The target is the 16S rRNA (guanine(966)-N(2))-methyltransferase RsmD from Nitrospirota.

Target sequence: MRISGGSAKGRRTATKKQLLGSPRKGRIRPTRAKVREALFDILRHSIGGSTFVDLYAGTGTVGLESLSRGAVRAVFIEPDPVMTEIIKRNAQEFGFSERAYFFPGRADEFLQRAASAHEHYDILFLDPPYHSDELERILPVIGRTDVLSTDGVVVVEHYFKKKLPDQFGFLRMQKCYRYGDTVLTFYKRALA

Starting nanobody binder, numbered sequentially along the chain: QVQLVESGGGLVQPGGSLRLSCAASGFTFSYFNMNWVRQPPGKGLEWVSGISAKRGITTYADSVEGRFTIIRDNDKKMVYLQMTSLKTEDTAVYYCAKDLLIYAGDSSYGHGMDSEGQGTQVTVSS

This is the structural model for those sequences.
């Protein structure tokens, strides 16, 4: 995958063989690069100086893009050590090692342990597998786990037919953006 | 299950020396920066020293720099704190702690700490 903006624009990420998914539904689907570019256009005024969590990192392309766009820290949540090693190598080649952090476990384990450590993050990004129950499982956990900074945002990339509730615990839906069959849904802290 | 077991504490006179040990298990030790933190009587935790996973870069709180040395042994999964020129204000329970996250850089300053053991008491008094 090619970085689309920031200090590493045009550089390629090393991947575990191009993991090109076949579209299963819908007539037209934007490329993953186009959805990623749209994400960071929406985030353009908040990404600089931010702490960014790639909660389902995979190859880490989104988290690496956040660093290229000025995040001061990116945290990659990825249980597969092969994928973690790929992300580490890309971060090193791009000069991002000093801003790259890894949690070698599942998203719920990270959320619990980060809260216990009193850690807060500005942007939590979620792109779990489309045809799983993971969103239904993890969003309530995020909604009750104190890891989001006061002005922070939770961003969910999901299939357009996946209906998401307006609220989870302290999180309230702010806006949805649709790009073909892909939706970016934004949550922020509800007012007390 | 992450386990950190501290030992080597005791009673010493001012100016004395001690070496603390921390045995680690339940995680890939070589991936994580390691730290010593301490809790003086009636006070909160304060960070003492850190050592990076990648190249063993060491950092120290100003109050202990020049007197304490942090050492790691990745083969034995051990962290040590060699303390010399001990002062009464060094009296505390000392804890070994790992960073919550694996850091890809080479800094050893604190990056949010996760687990710690039961601690080992160091008492410096005449």
């Amino acid at each position: 995958m090619r970085i689309s903006g920031g200090s590493a624009k045009g550089r390629r990420t090393a991947t575990k063989k191009q993991l090109l998914g076949s579209p299963r539904k819908g007539r037209i689907r934007p490329t993953r690069a186009k959805v990623r570019e749209a994400l960071f256009d929406i985030l353009r005024h908040s990404i600089g100086g931010s702490t960014f969590v790639d909660l389902y990192a995979g190859t880490g392309t989104v988290g690496l893009e956040s660093l290229s766009r000025g995040a001061v820290r990116a945290v990659f949540i990825e249980p597969d050590p092969v994928m973690t090693e790929i992300i580490k190598r890309n971060a090193q080649e791009f000069g991002f090692s000093e801003r790259a952090y890894f949690f070698p476990g599942r998203a719920d384990e990270f959320l619990q342990r980060a809260a216990s450590a009193h850690e807060h993050y500005d942007i939590l990004f979620l792109d779990p597998p489309y045809h799983s129950d993971e969103l239904e499982r993890i969003l309530p956990v995020i909604g009750r786990t104190d890891v989001l900074s006061t002005d922070g945002v939770v961003v969910v990339e999901h299939y357009f037919k996946k209906k998401l509730p307006d609220q989870f615990g302290f999180l309230r839906m702010q806006k949805c953006y649709r790009y073909g069959d892909t939706v970016l849904t934004f949550y922020k802290r509800a007012l007390a | 299950q992450v386990q950190l077991v501290e030992s080597g504490g005791g009673l010493v006179q001012p100016g004395g020396s001690l070496r603390l040990s921390c045995a680690a298990s339940g995680f890939t030790f070589s991936y994580f920066n390691m730290n010593w933190v301490r809790q003086p009587p009636g006070k909160g935790l304060e960070w003492v020293s850190g050592i990076s996973a990648k190249r063993g870069i060491t950092t120290y709180a100003d109050s202990v720099e020049g007197r304490f040395t942090i050492i790691r042994d990745n083969d034995k999964k051990m962290v040590y704190l060699q303390m010399t020129s001990l002062k009464t204000e060094d009296t505390a329970v000392y804890y070994c702690a790992k960073d919550l996250l694996i850091y890809a850089g080479d800094s050893s300053y604190g990056h949010g700490m996760d687990s710690e053991g039961q601690g080992t008491q160091v008492t410096v008094s005449s």

All structures and binding outcomes here are computed, and none is measured.

## Trial 1: Phe32, Tyr103, Ser115

With the binder substitutions Phe32 to Tyr, Tyr103 to Glu and Ser115 to Thr, predicted affinity falls sharply below that of the starting design, which remains the running best. Originally, Phe32 rests on target Pro104, Tyr103 hydrogen-bonds to target Glu98 and lies against target Tyr101, and Ser115 has no lasting contact. The variant has no reliable pose. Glu103 might repel target Glu98, but no substitution is isolated here.

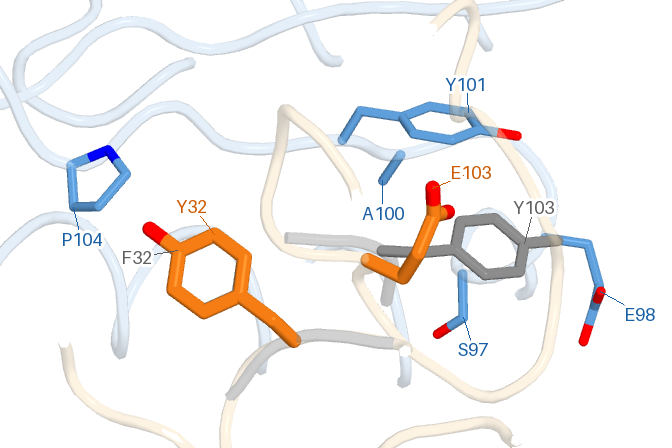
Tyr103 to Glu and Phe32 to Tyr, overlaid on the earlier pose, with old side chains gray, new ones orange and target residues, including Glu98, Tyr101 and Pro104, blue. Only one of the repeated predictions is pictured each time, with dashes for its possible hydrogen bonds; the text counts only contacts that most of the models share.

## Trial 2: His111

If His111 to Phe is introduced into the binder, binding is predicted to weaken greatly. His111 lies against target Tyr101 and hydrogen-bonds to it. Phenylalanine keeps a ring but cannot make that bond, which may be why the variant finds no convincing placement.

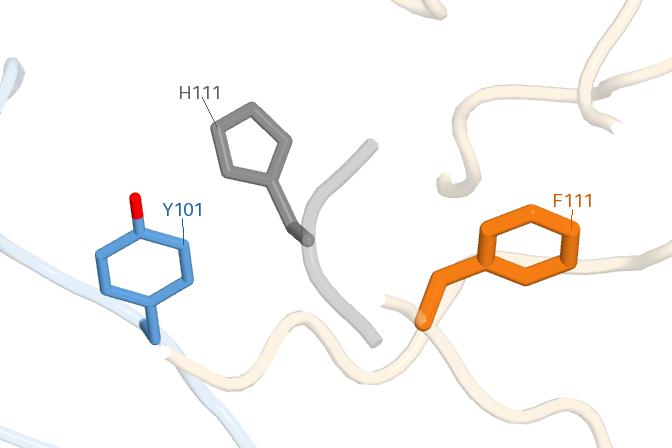
His111 to Phe, overlaid on the earlier pose beside target Tyr101.

## Trial 3: Tyr109

In terms of predicted binding, binder Tyr109 to Gly is a large step backward from the running best. Tyr109 has no persistent target contact, so contacts do not explain why the pose becomes uncertain. Glycine may loosen the binding loop in this sequence.

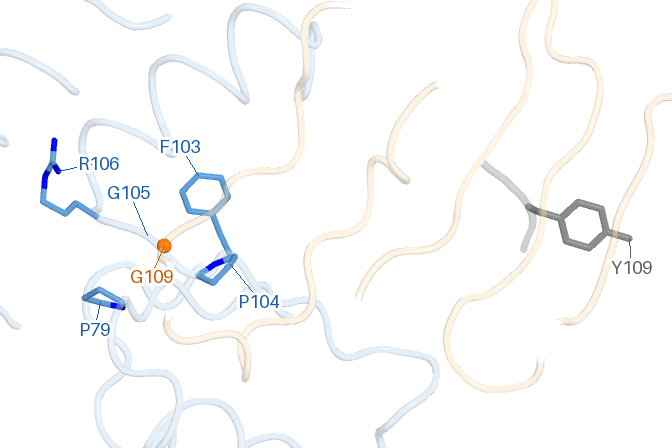
Tyr109 to Gly, overlaid on the earlier pose near target Phe103, Pro104 and Arg106.

## Trial 4: Gly105

With Gly105 to Ala, the binder's computed affinity drops steeply. Gly105 makes a backbone hydrogen bond with target Ser97, whereas the variant cannot be placed reliably. The loop may need a backbone shape, or a close approach, that an added methyl group hinders.

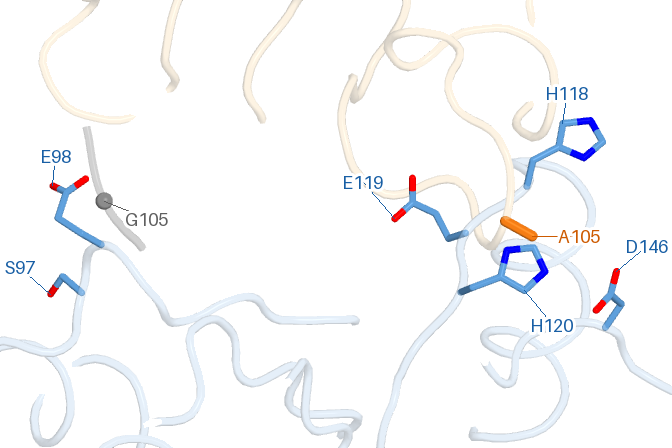
Gly105 to Ala, overlaid on the earlier pose near target Ser97 and Glu98.

## Trial 5: Tyr103, His111, Asp114

If the binder takes Tyr103 to Val, His111 to Met and Asp114 to Trp, binding is expected to weaken markedly. The new side chains cannot reproduce the hydrogen bonds to target Glu98 and Tyr101 or the salt bridge from Asp114 to target Arg113. No dependable pose emerges, and any of these losses could contribute.

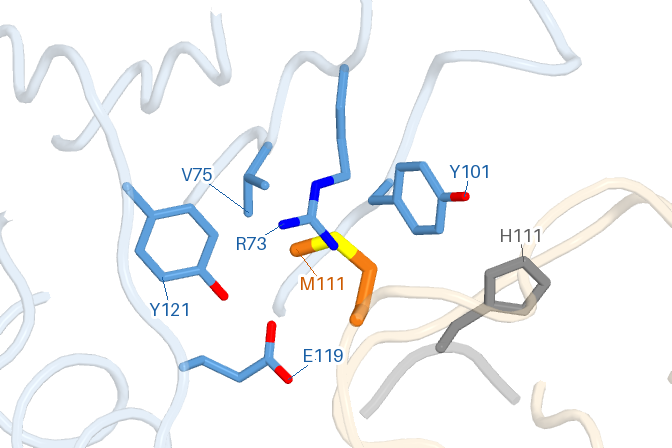
His111 to Met, overlaid on the earlier pose near target Arg73, Tyr101 and Glu119.

## Trial 6: Met113

For modelled binding, binder Met113 to Phe is a major setback, and the starting design is still the running best. Met113 only grazes target Ala117, too little contact to explain why the variant lacks a settled pose.

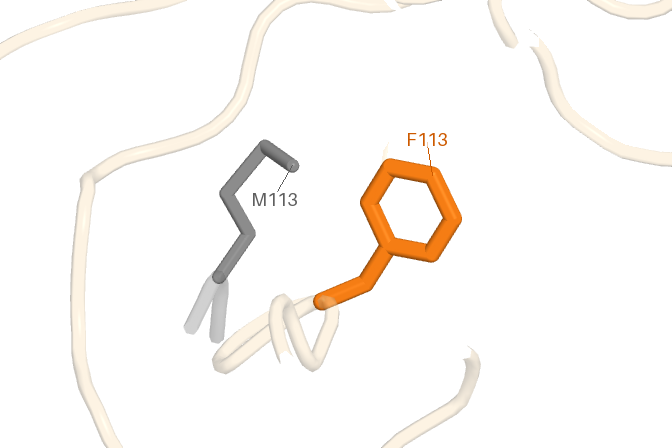
Met113 to Phe, overlaid on the earlier pose, with no target residue close enough to draw.

## Trial 7: Ser108

With Ser108 to Pro, the binder's predicted affinity rises, and the variant becomes the running best. Neither residue holds a steady target contact, so the gain appears indirect. Proline restricts the backbone and may stiffen the loop in a shape that suits the target.

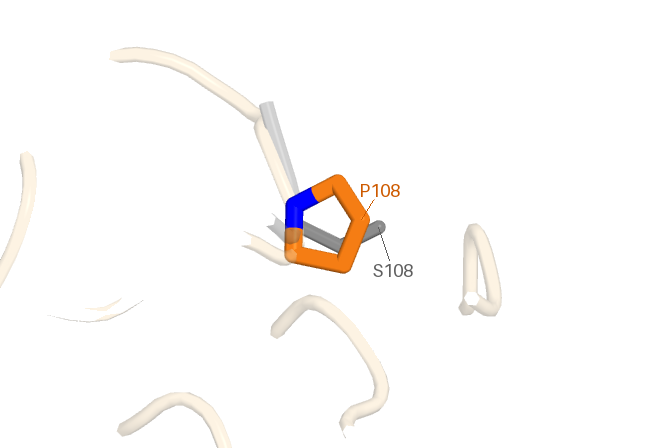
Ser108 to Pro, with no target residue close enough to draw.

## Trial 8: Leu101, Ile102, Tyr103

If Leu101 to Thr, Ile102 to Val and Tyr103 to Phe enter the binder, predicted binding weakens severely. In the running best, Leu101 sits on a hydrophobic patch of target Val75, Tyr101, Phe102, Phe103 and Phe110, while Ile102 pairs its backbone with target Phe102. The variant has no trustworthy pose. Small, polar threonine probably suits that patch poorly, though the other substitutions may share responsibility.

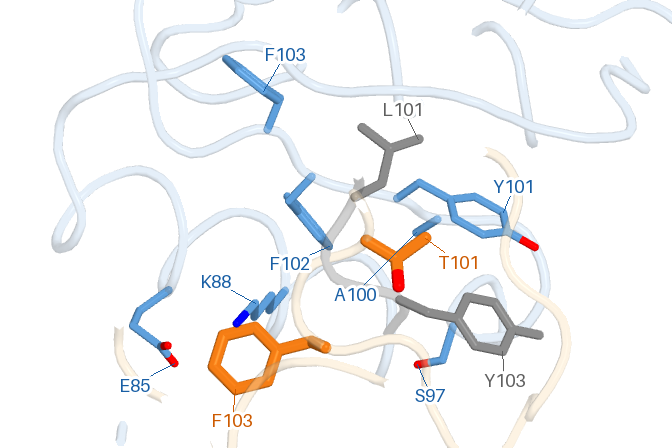
Leu101 to Thr and Tyr103 to Phe, overlaid on the earlier pose near target Tyr101, Phe102 and Phe103.

## Trial 9: Ala104, Gly112, Asp114

In terms of computed binding, combining binder Ala104 to Leu, Gly112 to Asn and Asp114 to Tyr is a large step backward. Ala104 nestles against target Ser97 and Ala100, the Gly112 backbone hydrogen-bonds to target Glu119, and Asp114 pairs with target Arg113. The variant's placement is unresolved. Crowding at the small residues and loss of the salt bridge are both plausible causes.

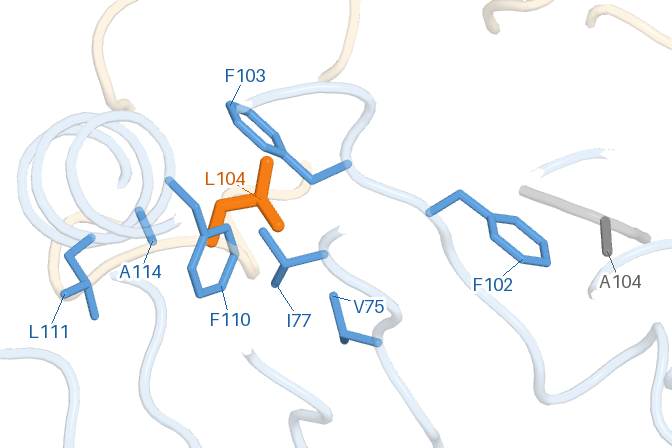
Ala104 to Leu, overlaid on the earlier pose near target Val75, Phe103 and Phe110.

## Trial 10: Tyr103

With Tyr103 to Leu, the binder's modelled affinity rises, and Leu103 joins Pro108 in the running best. Leucine gives up tyrosine's hydrogen bonds to target Glu98 but still lies against target Glu98 and Tyr101. The backbones of binder Asp106 and Ser107 gain bonds to Glu98, and binder Ala104 picks up contact with target Phe102 as binder Leu101 loses it. The smaller side chain may let the loop resettle so that its backbone satisfies the glutamate.

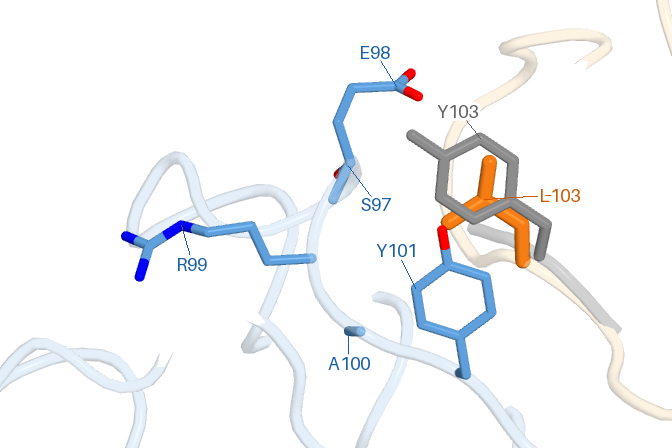
Tyr103 to Leu beside target Ser97, Glu98 and Tyr101.

## Trial 11: Phe32, Tyr109, Met113

If Phe32 to Tyr, Tyr109 to Gly and Met113 to Phe are introduced into the binder, binding is predicted to improve, and all three are carried forward. Tyr32 brushes target Pro104, which Phe32 no longer steadily reaches. Gly109 gives up a faint contact that Tyr109 by now has with target Tyr101, and Phe113 grazes target Ala117 as methionine does. Elsewhere, binder Ser107 adds a hydrogen bond to target Glu98, while binder His111 loses its bond to target Tyr101.

These shifts do not clearly explain the gain, and no single substitution earns the credit. Each appears in a much poorer variant of the starting design, so their effect seems to depend on one another or on binder Pro108 and Leu103.

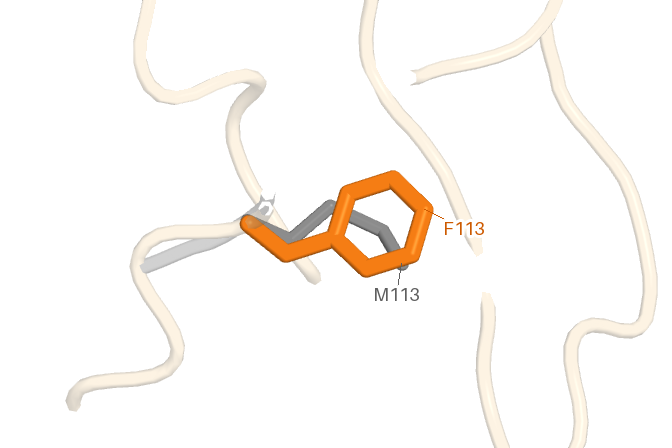
Met113 to Phe, with no target residue close enough to draw.

## Trial 12: Ala104

For predicted binding, binder Ala104 to Thr is a large loss relative to the running best. Ala104 fits against target Ser97, Ala100 and Phe102, with a backbone hydrogen bond to Ala100. The variant yields no credible pose, suggesting that threonine's branching disturbs this close fit.

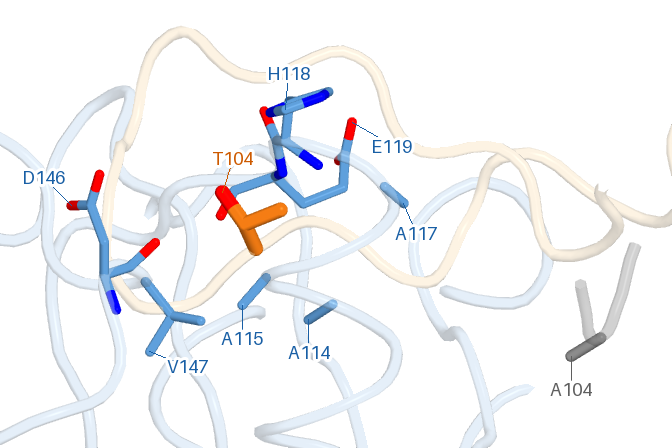
Ala104 to Thr, overlaid on the earlier pose near target Ala114, His118 and Glu119.

## Trial 13: Leu101, Ala104, Gly112

With Leu101 to Phe, Ala104 to Met and Gly112 to Tyr, the binder's expected affinity falls far below the running best. Phe101 keeps leucine's contacts and adds target Phe102, while Met104 keeps alanine's and adds target Lys88. Tyr112 lies against target Arg73, Glu119 and Tyr121 but loses glycine's backbone bond to Glu119. That loss, or strain from the added bulk, may outweigh the broader contact.

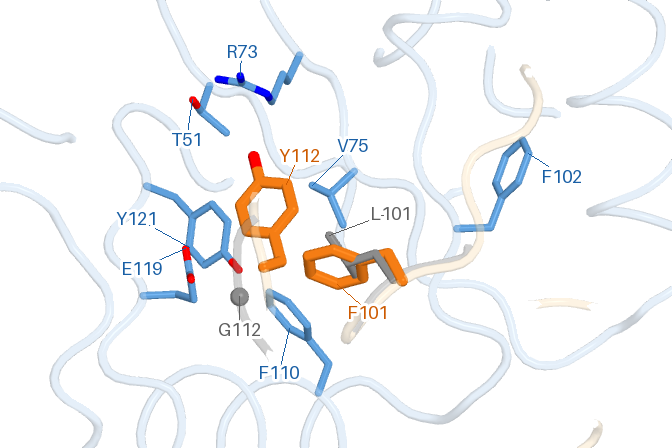
Leu101 to Phe and Gly112 to Tyr among target Arg73, Val75, Phe102, Phe110, Glu119 and Tyr121.

## Trial 14: Leu101, Ile102, His111

If the binder takes Leu101 to Val, Ile102 to Met and His111 to Gln, modelled binding weakens greatly. The shorter Val101 touches target Phe102 but no longer reaches target Val75 or Phe110. Met102 keeps the backbone bond to target Phe102 and now leans on it. Gln111 retains histidine's current hydrogen bond to target Arg73 but stops packing against it. Binder Lys54 also comes near the like-charged target Lys88. Poorer filling of the hydrophobic patch is one possible cause among several.

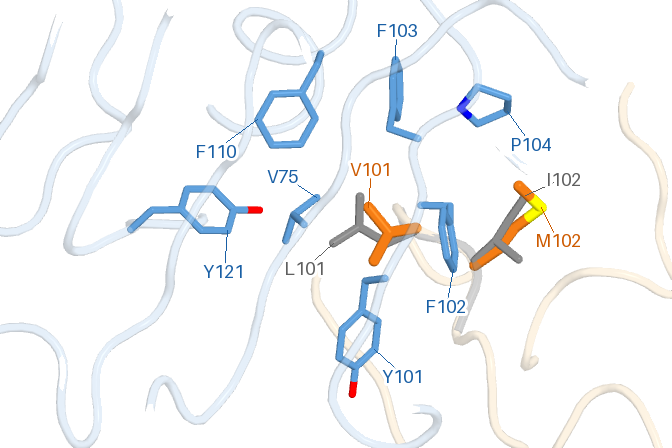
Leu101 to Val and Ile102 to Met among target Val75, Phe102, Pro104 and Phe110.

## Trial 15: Tyr32

In terms of computed binding, binder Tyr32 to Leu is a big step backward, leaving the running best unchanged. The light contact with target Pro104 disappears, and binder His111 stops resting against target Arg73. Such small changes hardly explain the drop, though an aromatic ring here may support the binding loop.

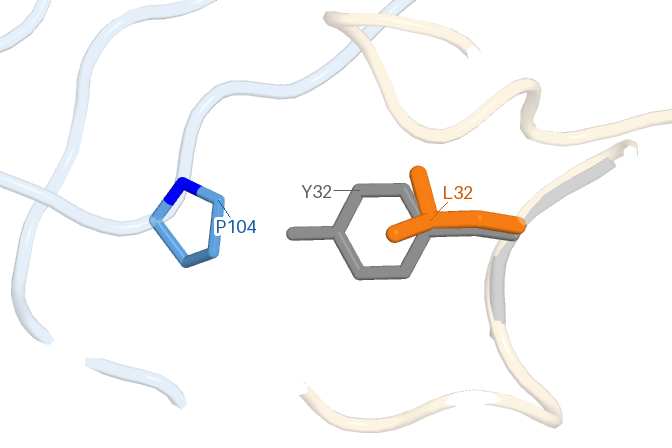
Tyr32 to Leu beside target Pro104.

## The overall best

The design from trial 11 is the overall best, carrying Phe32 to Tyr, Tyr103 to Leu, Ser108 to Pro, Tyr109 to Gly and Met113 to Phe. Its predicted binding is far better than the starting design's, and its interface is modelled with confidence.

Final sequence: QVQLVESGGGLVQPGGSLRLSCAASGFTFSYYNMNWVRQPPGKGLEWVSGISAKRGITTYADSVEGRFTIIRDNDKKMVYLQMTSLKTEDTAVYYCAKDLLILAGDSPGGHGFDSEGQGTQVTVSS

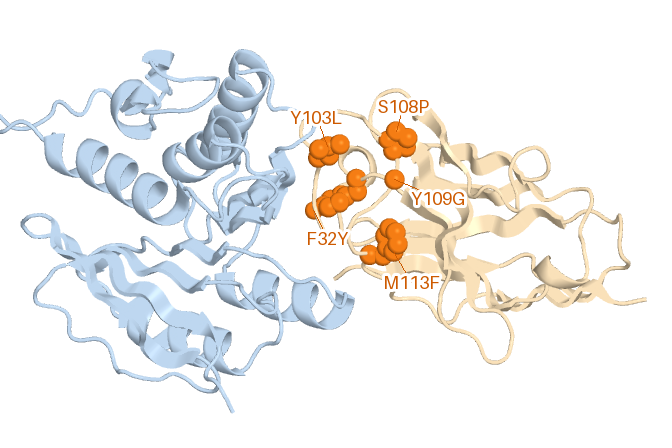
The final complex, with the target pale blue, the binder pale orange and side chains that differ from the start as orange spheres.

## What this target wants

The predictions favor a hydrophobic stretch at binder positions 100 to 104. Leu100 meets target Phe103, Arg113 and Ala114, and Leu101 covers target Val75, Tyr101, Phe103 and Phe110. Binder Ile102, Ala104 and Gly105 pair their backbones with target Phe102, Ala100 and Ser97, respectively. Single substitutions favor leucine over tyrosine at binder position 103, very small residues at 104 and 105, proline at 108 and an aromatic ring at 32.

Polar contacts surround this core in the favored model: binder Asp106 and Ser107 with target Glu98, binder His111 with target Arg73, the binder Gly112 backbone with target Glu119, and binder Asp114 with target Arg113.

The predictions argue against enlarging binder Ala104 or Gly105, or making His111 nonpolar. Replacing binder Leu101, Ile102, Gly112 or Asp114 also looks unfavorable, though that evidence comes only from combined substitutions.